Engineer: The target is a GIY-YIG domain-containing protein from bacteria, and the binder is a nanobody. How does the starting design sit?
Target sequence: MSWFVYIVECCDETLYCGITCDIARRLNEHNGTLSGGAKYTASRRPVRLVASAEVESRAEAARIEARIKKLPKRKKLNFIASLKQI
Starting binder sequence: QVQLVESGGGLVQAGGSLRLSCAASGRTSRFQAMGWFRQAQGKEREFVATILLYVPTTYYTNSVKGRFTISRDDATNTVYLQMNSLKPEDTAIYYCAANRLFMEPGLSEQEFYNYWGQGTQVTVSS

Co-folded model of the target and the binder:
Amino acid sequence: MSWFVYIVECCDETLYCGITCDIARRLNEHNGTLSGGAKYTASRRPVRLVASAEVESRAEAARIEARIKKLPKRKKLNFIASLKQI
Amino acid sequence: QVQLVESGGGLVQAGGSLRLSCAASGRTSRFQAMGWFRQAQGKEREFVATILLYVPTTYYTNSVKGRFTISRDDATNTVYLQMNSLKPEDTAIYYCAANRLFMEPGLSEQEFYNYWGQGTQVTVSS
Repeated sequence: MSWFVYIVECCDETLYCGITCDIARRLNEHNGTLSGGAKYTASRRPVRLVASAEVESRAEAARIEARIKKLPKRKKLNFIASLKQI
Repeated sequence: QVQLVESGGGLVQAGGSLRLSCAASGRTSRFQAMGWFRQAQGKEREFVATILLYVPTTYYTNSVKGRFTISRDDATNTVYLQMNSLKPEDTAIYYCAANRLFMEPGLSEQEFYNYWGQGTQVTVSS
């Protein structure tokens, strides 16, 4: 099972960072074509995928997500761009 | 080792069609994006098209939109570029490119792709 860290851009140009094992499903949830999205993105639809990276495990994804969430907007994309590719 | 091998290039008359293939081999399981760039003689390499591998999203440069279609066969790790209504200005070496990271800022920039094929020549005569 593959895990991903991803960033979406909302309609108000704010960024939302999350983790998932299925990016396509998660985007549908955020945009409301499937149930189970997030309150933050539901009020800011549509959202679009602007970055993603596959990571080793769910634990790694959660650790990276936590770091990205603490960063200001301009640094979030730079951080995900710097992730090592295995 | 990761290897990208292009095929399907050749000589075609204006208005004709060609289908390029890019076969990816080696450790390709983490590719997020695969796409095509082209370089005409005397010009810089330019973005043509990219497909995301985990979501149903494609991107095209404006000059090929409506004429070129990028697609992928997951079973064979092959990406295709169907080129219809070819024009002499489409003449170039076409390069397959891939990256294990997707990031939309830079998706059209060659510097963000880490893996490259050796290119296949497409020549469109009038």

Analyst: Numbering runs sequentially along each chain, so it isn't a standard antibody scheme. Most of the modelled contact comes from CDR3. The binder's Phe102 lies on target strand residues Leu49, Val50 and Ala51, and its backbone hydrogen-bonds with the backbone of Ser52. Glu104 pairs with the target's Arg48, and Leu101 and Met103 meet the helix around Ile80 and Ala81. From CDR1, Arg30 pairs with Glu56 and Gln32 hydrogen-bonds to Ser52. From CDR2, Tyr54 covers Phe4 and Val55 covers Ile23, Ala24 and Leu49. All of this, including every effect on binding, is estimated from modelled structures; no experiment has tested it.

Engineer: What would you expect if Thr28Ile/Leu101Val were applied to the binder and then tested against the target?

Analyst: Roughly unchanged binding is the prediction, so the starting design stays the working design. Residue 28 has no steady target contact either way. Val101 keeps Ala53 but trades Ile80 and Ala81 for Leu83 and Lys84. One greasy side chain replaces another, which probably explains the small effect.

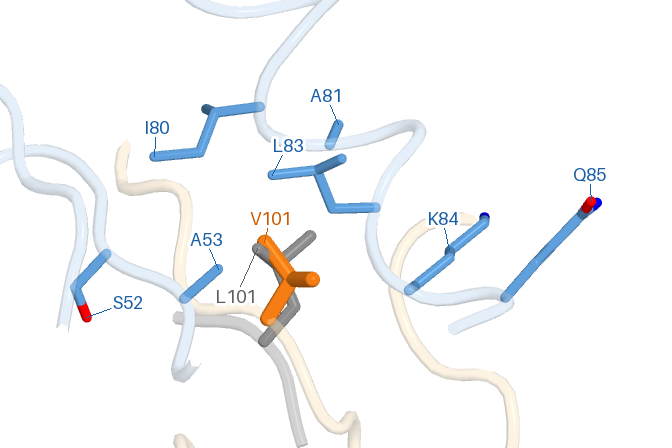
Leu101Val near target residues Ala53, Ile80, Ala81, Leu83 and Lys84, with the old side chain gray, the new one orange and the target blue. The close-ups each come from a single predicted structure, whose polar contacts are dashed; only those that persist from model to model count as bonds in the text.

Engineer: If Gln32Leu/Tyr54Trp were made, would binding to the target suffer?

Analyst: Yes, it is predicted to suffer badly, and the working design stays as it was. Gln32 gives up its hydrogen bond to Ser52, and Tyr54 its place on Phe4. The model finds no reliable placement for the variant, so its new contacts can't be read. Leucine can't replace the lost hydrogen bond, which may contribute, but the pair doesn't separate the two effects.

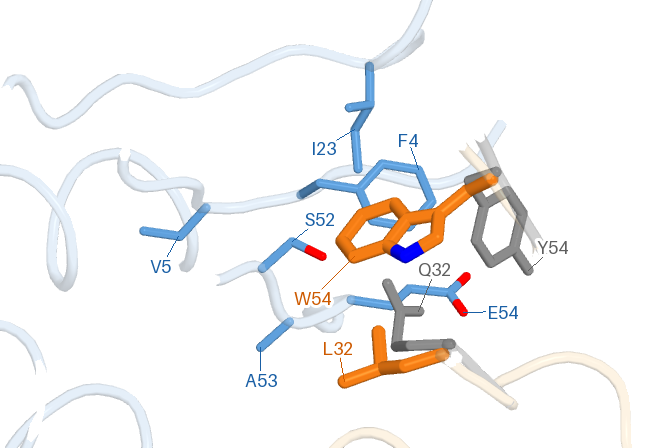
Gln32Leu and Tyr54Trp, laid onto the earlier design's pose, near target residues Phe4, Ile23, Ser52 and Ala53.

Engineer: Would you expect Arg30Asp to destabilise the binder–target complex?

Analyst: Yes, the complex is likely much destabilised, so this one is dropped. Arg30 rests on Glu54 and pairs with Glu56, both on the target. Asp30 reverses the charge beside those two acids, and repulsion is the likely reason the model no longer settles on a binding pose.

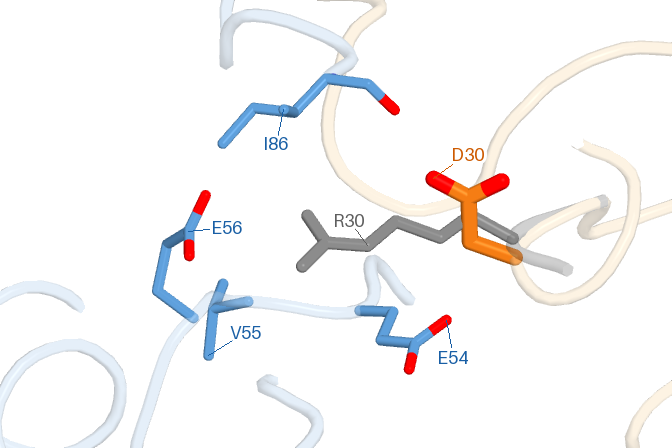
Arg30Asp, laid onto the earlier design's pose, near target residues Glu54 and Glu56.

Engineer: If we swap in the Leu101Ile variant, does the binder hold onto the target any differently?

Analyst: Yes, it is predicted to hold on far better, and it becomes the working design. Ile101 keeps Ile80 and Ala81, gives up Ala53, and reaches Leu83 and Lys84. The side chain is as greasy as before but branched differently, which may suit this surface. The contacts alone don't account for so large a gain.

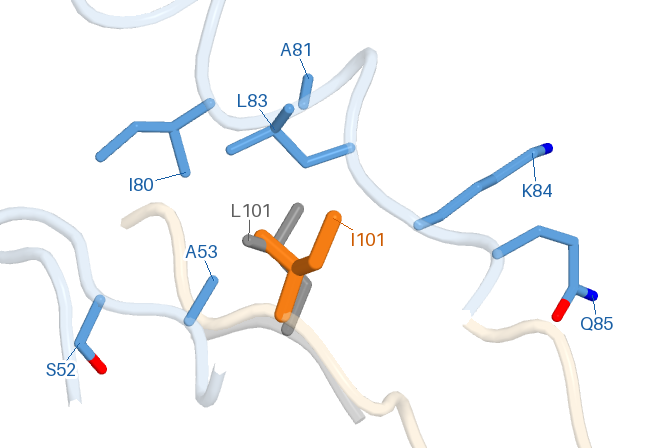
Leu101Ile near target residues Ala53, Ile80, Ala81, Leu83 and Lys84.

Engineer: Is Thr57Arg/Met103Val a neutral change as far as binding goes?

Analyst: No, it's predicted to be beneficial, and both mutations carry forward. Thr57 has no steady contact, whereas Arg57 hydrogen-bonds to the backbone of Leu49 but sits near the target's Arg48, a like charge. Val103 keeps Ala81 and loses Leu77, while Val55 loses Ile23 and Ala24. The new hydrogen bond may help, but much contact goes too, and the pair can't assign credit.

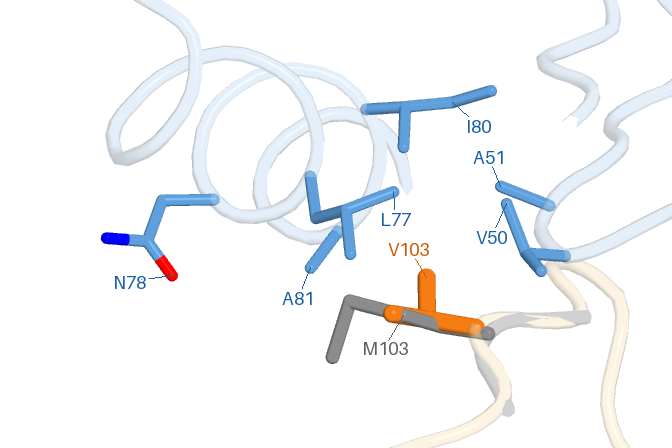
Met103Val near target residues Leu77, Ile80 and Ala81.

Engineer: Does Tyr54Gly/Ile101Arg leave binding intact?

Analyst: No, it is expected to impair binding severely, so the working design is kept. Tyr54 covers Phe4 and Ile23, while Gly54 only brushes Ala24. Arg101 actually gains contacts, with Ala81, Gln85 and the backbones of Leu83 and Lys84. Gln32 loses its packing against Ser52. Losing the aromatic ring at 54 is a plausible cause, though not an isolated one.

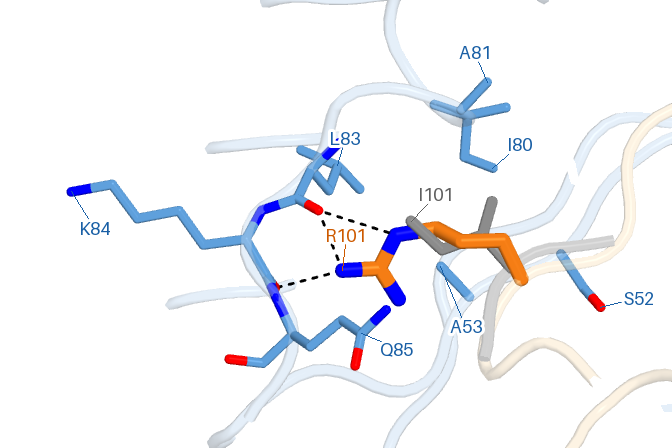
Ile101Arg near target residues Ala53, Ala81, Leu83, Lys84 and Gln85.

Engineer: What would you expect if Gln32Leu/Ile101Ala were applied and then tested against the target?

Analyst: Much weaker binding, by the prediction, so neither is kept. Leu32 still covers Phe4, Ser52 and Ala53 but loses the hydrogen bond to Ser52. Ala101 keeps Ala53 and loses Leu83. New hydrogen bonds appear elsewhere, from Arg100 to Glu54 and from Tyr115 to the backbone of Ile86, without rescuing the design. The lost polar contact and the smaller greasy side chain may both matter.

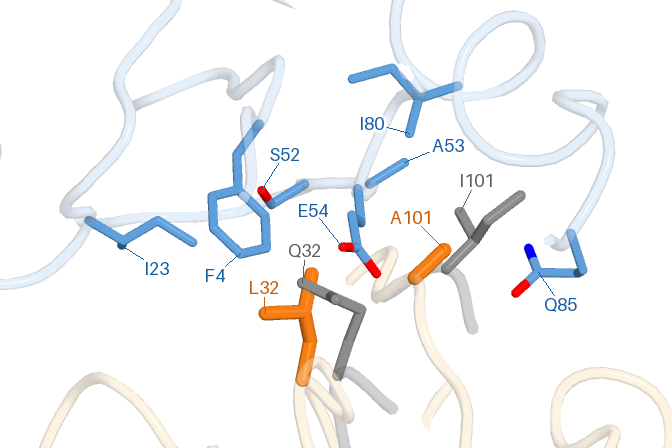
Gln32Leu and Ile101Ala near target residues Phe4, Ser52, Ala53 and Glu54.

Engineer: If Phe102Met were made, would binding suffer?

Analyst: No, it is predicted to hold steady, and the working design remains unchanged. Met102 covers the same Leu49, Val50 and Ala51, and the backbone hydrogen bond with Ser52 persists. Methionine is also large and greasy, which probably lets it stand in for phenylalanine.

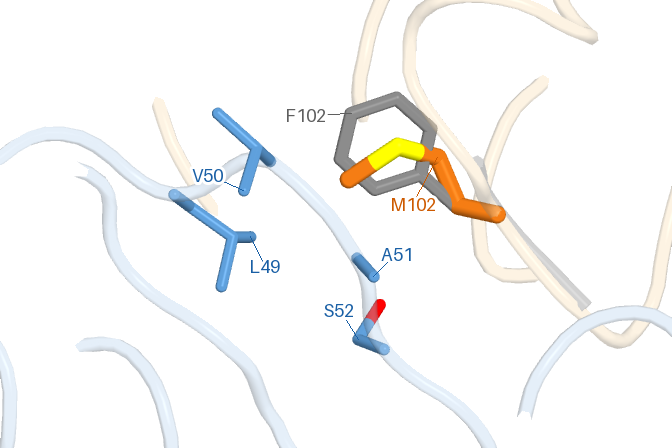
Phe102Met near target residues Leu49, Val50, Ala51 and Ser52.

Engineer: Would you expect Val103Pro to destabilise the complex?

Analyst: Yes, strong destabilisation is likely, and the mutation is rejected. Val103 rests on Ala81; with Pro103 the model gives no trustworthy pose. Proline is rigid and probably disturbs the loop's shape, between two neighbours that hydrogen-bond through their backbones.

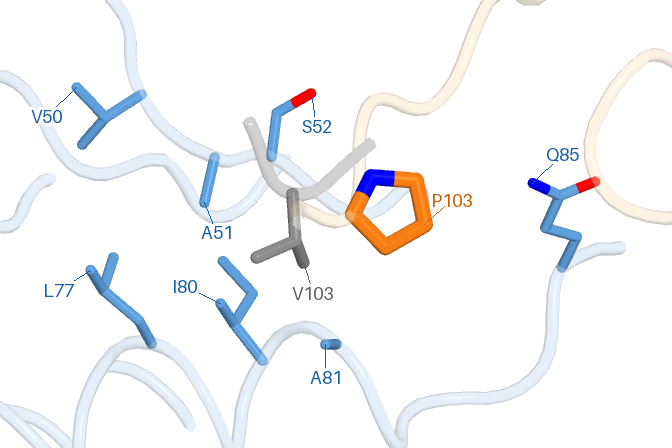
Val103Pro, near target residues Leu77, Ile80 and Ala81.

Engineer: If we swap in Arg57Asn/Asn114Asp, does the binder hold on any differently?

Analyst: Yes, it is predicted to hold on better, and this pair joins the working design. Asn57 only grazes Leu49, giving up the backbone hydrogen bond along with the like charge near Arg48. Residue 114 has no steady contact before or after. Arg30 also loses its packing on Glu54, and Arg100 its hydrogen bond to the backbone of Ile86. The contacts don't explain the gain.

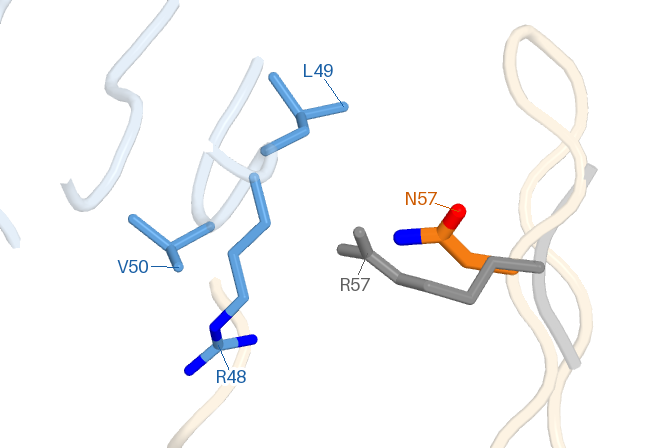
Arg57Asn near target residues Arg48 and Leu49.

Engineer: Is Arg30Val/Phe102Ala neutral for binding?

Analyst: No, it's predicted to be strongly detrimental, and the working design stands. Val30 loses the salt bridge with Glu56 and just touches Glu54. Ala102 keeps the backbone hydrogen bond with Ser52 but no longer covers Leu49, Val50 and Ala51. Val103 picks up Leu77, which doesn't compensate. The lost bulk at 102 is a likely contributor, alongside the lost charge at 30.

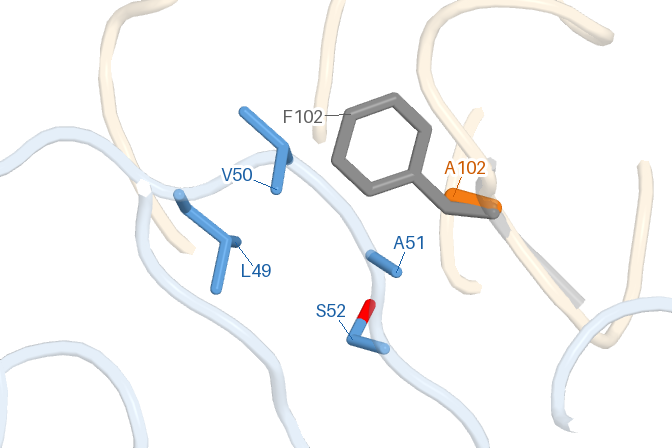
Phe102Ala near target residues Leu49, Val50, Ala51 and Ser52.

Engineer: Does Tyr54Phe/Arg100Gln leave binding intact?

Analyst: No, it is expected to impair binding, so it isn't adopted. Phe54 keeps Phe4 but loses Ile23. Arg100 lightly touches Ser52, Ala53 and Glu54, and Gln100 lightly touches Ala53, Lys84 and Ile86. Asp114 gains contact with Lys84. Removing a positive charge near Glu54 may hurt, but the change at 54 could share the blame.

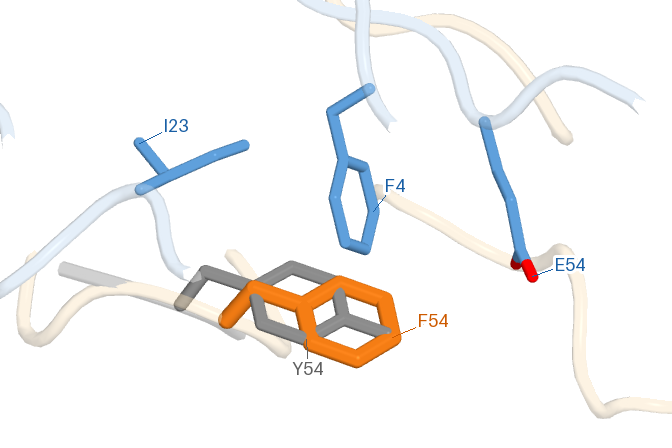
Tyr54Phe near target residues Phe4 and Ile23.

Engineer: What would you expect from Arg100Trp/Phe102Asp?

Analyst: Far weaker binding, as predicted, leaving the working design in place. Arg100 has only light contacts to lose, but Phe102 covers Leu49, Val50 and Ala51. The variant's modelled pose can't be trusted. A charged aspartate suits that greasy patch poorly, a likely factor, though the tryptophan isn't tested alone.

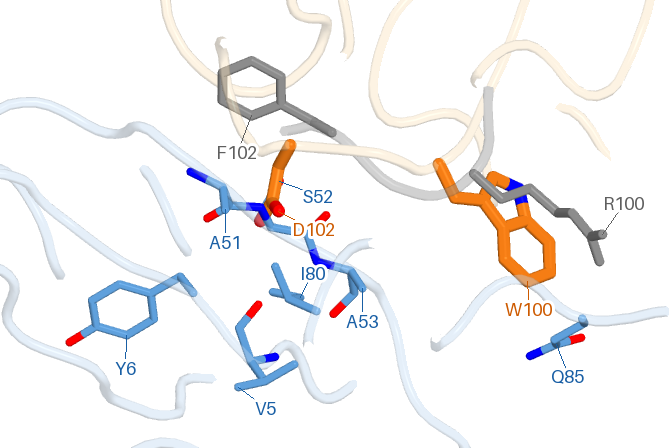
Arg100Trp and Phe102Asp, laid onto the earlier design's pose, near target residues Ala51, Ser52 and Ala53.

Engineer: If Val55Ala/Ile101Val were made, would binding suffer?

Analyst: No, it is predicted to stay about level, so the working design doesn't change. Ala55 keeps Leu49 but loses Ala24 and Leu27. Val101 keeps Ala53, Leu83 and Lys84, exchanging Ala81 for Ile80. Arg30 gains a salt bridge with Glu54, and Asn57 a hydrogen bond to the backbone of Leu49. Those gains may offset the smaller side chains.

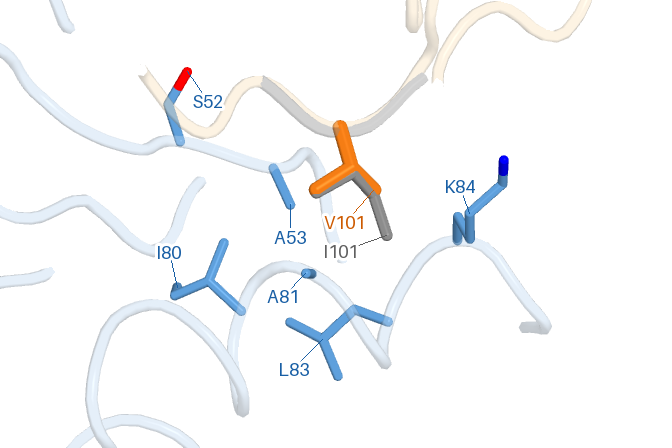
Ile101Val near target residues Ala53, Ile80, Ala81, Leu83 and Lys84.

Engineer: Would you expect Arg30Ser/Tyr54His to destabilise the complex?

Analyst: No, the complex is likely stabilised, and the pair enters the working design. Ser30 gives up the salt bridge with Glu56 but rests on Glu54. His54 stays on Phe4 and Ile23, and Val103 regains Leu77. Histidine is still aromatic, which may be why that contact survives. What drives the improvement is unclear.

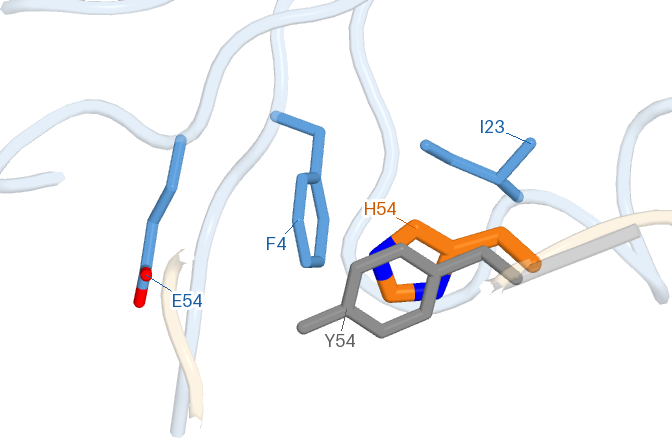
Tyr54His near target residues Phe4 and Ile23.

Engineer: If we swap in Phe31Ile/Asn57Arg, does the binder hold on any differently?

Analyst: Not really; the prediction is about the same, and the working design is retained. Residue 31 has no steady contact in either form. Arg57 regains the hydrogen bond to the backbone of Leu49 and again sits near Arg48. Arg27 and Ser29 gain polar contacts with Glu54, while Pro105 loses Leu77. These gains and losses may roughly cancel.

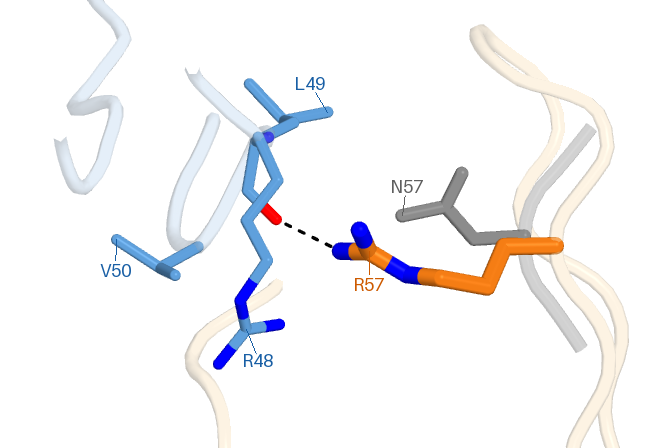
Asn57Arg near target residues Arg48 and Leu49.

Engineer: Is Ser29Asp/Arg100Asn a neutral change?

Analyst: No, it's predicted to be detrimental, and it goes no further. Asp29 still only grazes Glu54, now with a like charge. Asn100 keeps most of arginine's light contacts but loses Lys84. Ile101 also loses Ala53, and Val103 swaps Leu77 for Ile80. The shift toward negative charge near Glu54 is a plausible reason, shared between the two mutations.

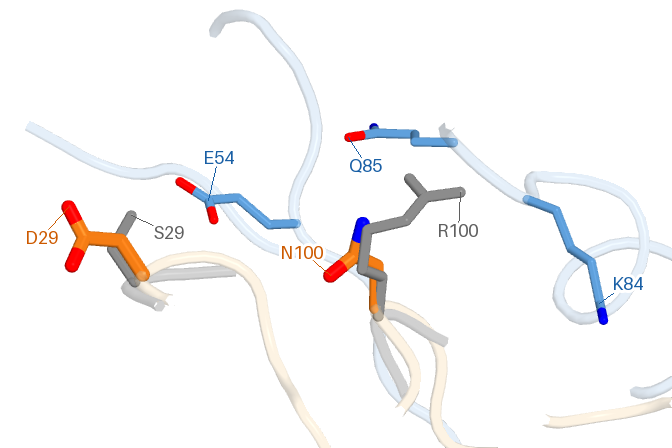
Ser29Asp and Arg100Asn near target residues Glu54, Lys84 and Gln85.

Engineer: Does Val55Tyr/Phe102Val leave binding intact?

Analyst: No, it is expected to impair binding greatly, so the working design stays. Val55 rests on Leu49, and Phe102 covers Leu49, Val50 and Ala51. With both changed, no dependable pose emerges. Tyrosine may be too bulky at 55 and valine too small at 102, but the pair can't say which matters more.

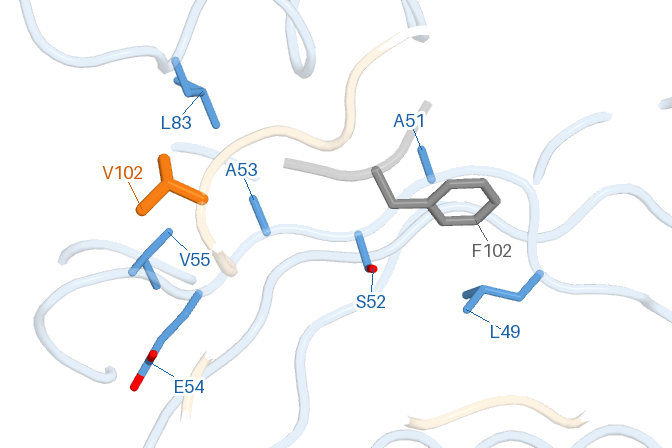
Phe102Val, laid onto the earlier design's pose, near target residues Leu49, Ala51 and Ser52.

Engineer: Which design ends up best overall?

Analyst: The one reached with Arg30Ser/Tyr54His. It also carries Thr57Asn, Leu101Ile, Met103Val and Asn114Asp, and it is predicted to bind far better than the starting design.
Final binder sequence: QVQLVESGGGLVQAGGSLRLSCAASGRTSSFQAMGWFRQAQGKEREFVATILLHVPNTYYTNSVKGRFTISRDDATNTVYLQMNSLKPEDTAIYYCAANRIFVEPGLSEQEFYDYWGQGTQVTVSS

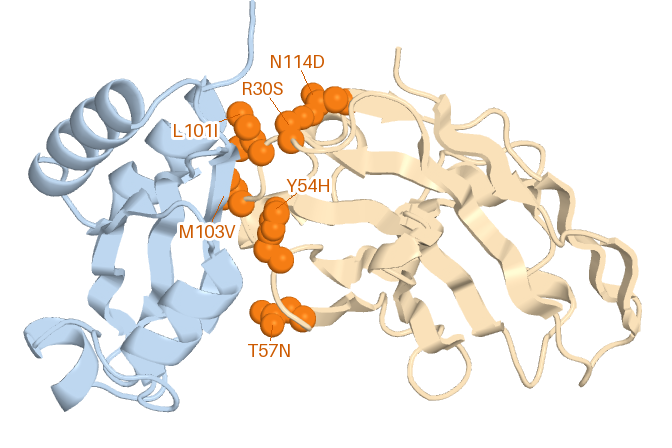
The whole final complex, with the target pale blue, the binder pale orange and the side chains that differ from the start shown as orange spheres.

Engineer: So what does this target want from a binder?

Analyst: The predictions favor a greasy CDR3 ridge. Position 102 needs a large nonpolar side chain over Leu49, Val50 and Ala51: phenylalanine and methionine serve, while alanine, valine and aspartate each appear in much weaker designs, always with a partner mutation. Position 101 favors isoleucine, the one clear gain from a single mutation; valine looks tolerable, while alanine and arginine fall in poor pairs. Valine works at 103, and proline should be avoided. Glu104, never varied, pairs with Arg48 throughout.

In the other loops, keep Gln32 for Ser52, since both designs with leucine there fare much worse. An aromatic at 54 seems useful against Phe4 and Ile23; histidine sits in the best design, but tryptophan and phenylalanine fall in weaker pairs. At 55, a small greasy residue is the safer choice. Near Glu54 and Glu56, avoid adding acids: aspartate at 30 alone is predicted to be very damaging, while serine is accepted. Arginine at 100 looks worth keeping, though every replacement came with another mutation. Position 57 is forgiving, with both arginine and asparagine appearing in good designs.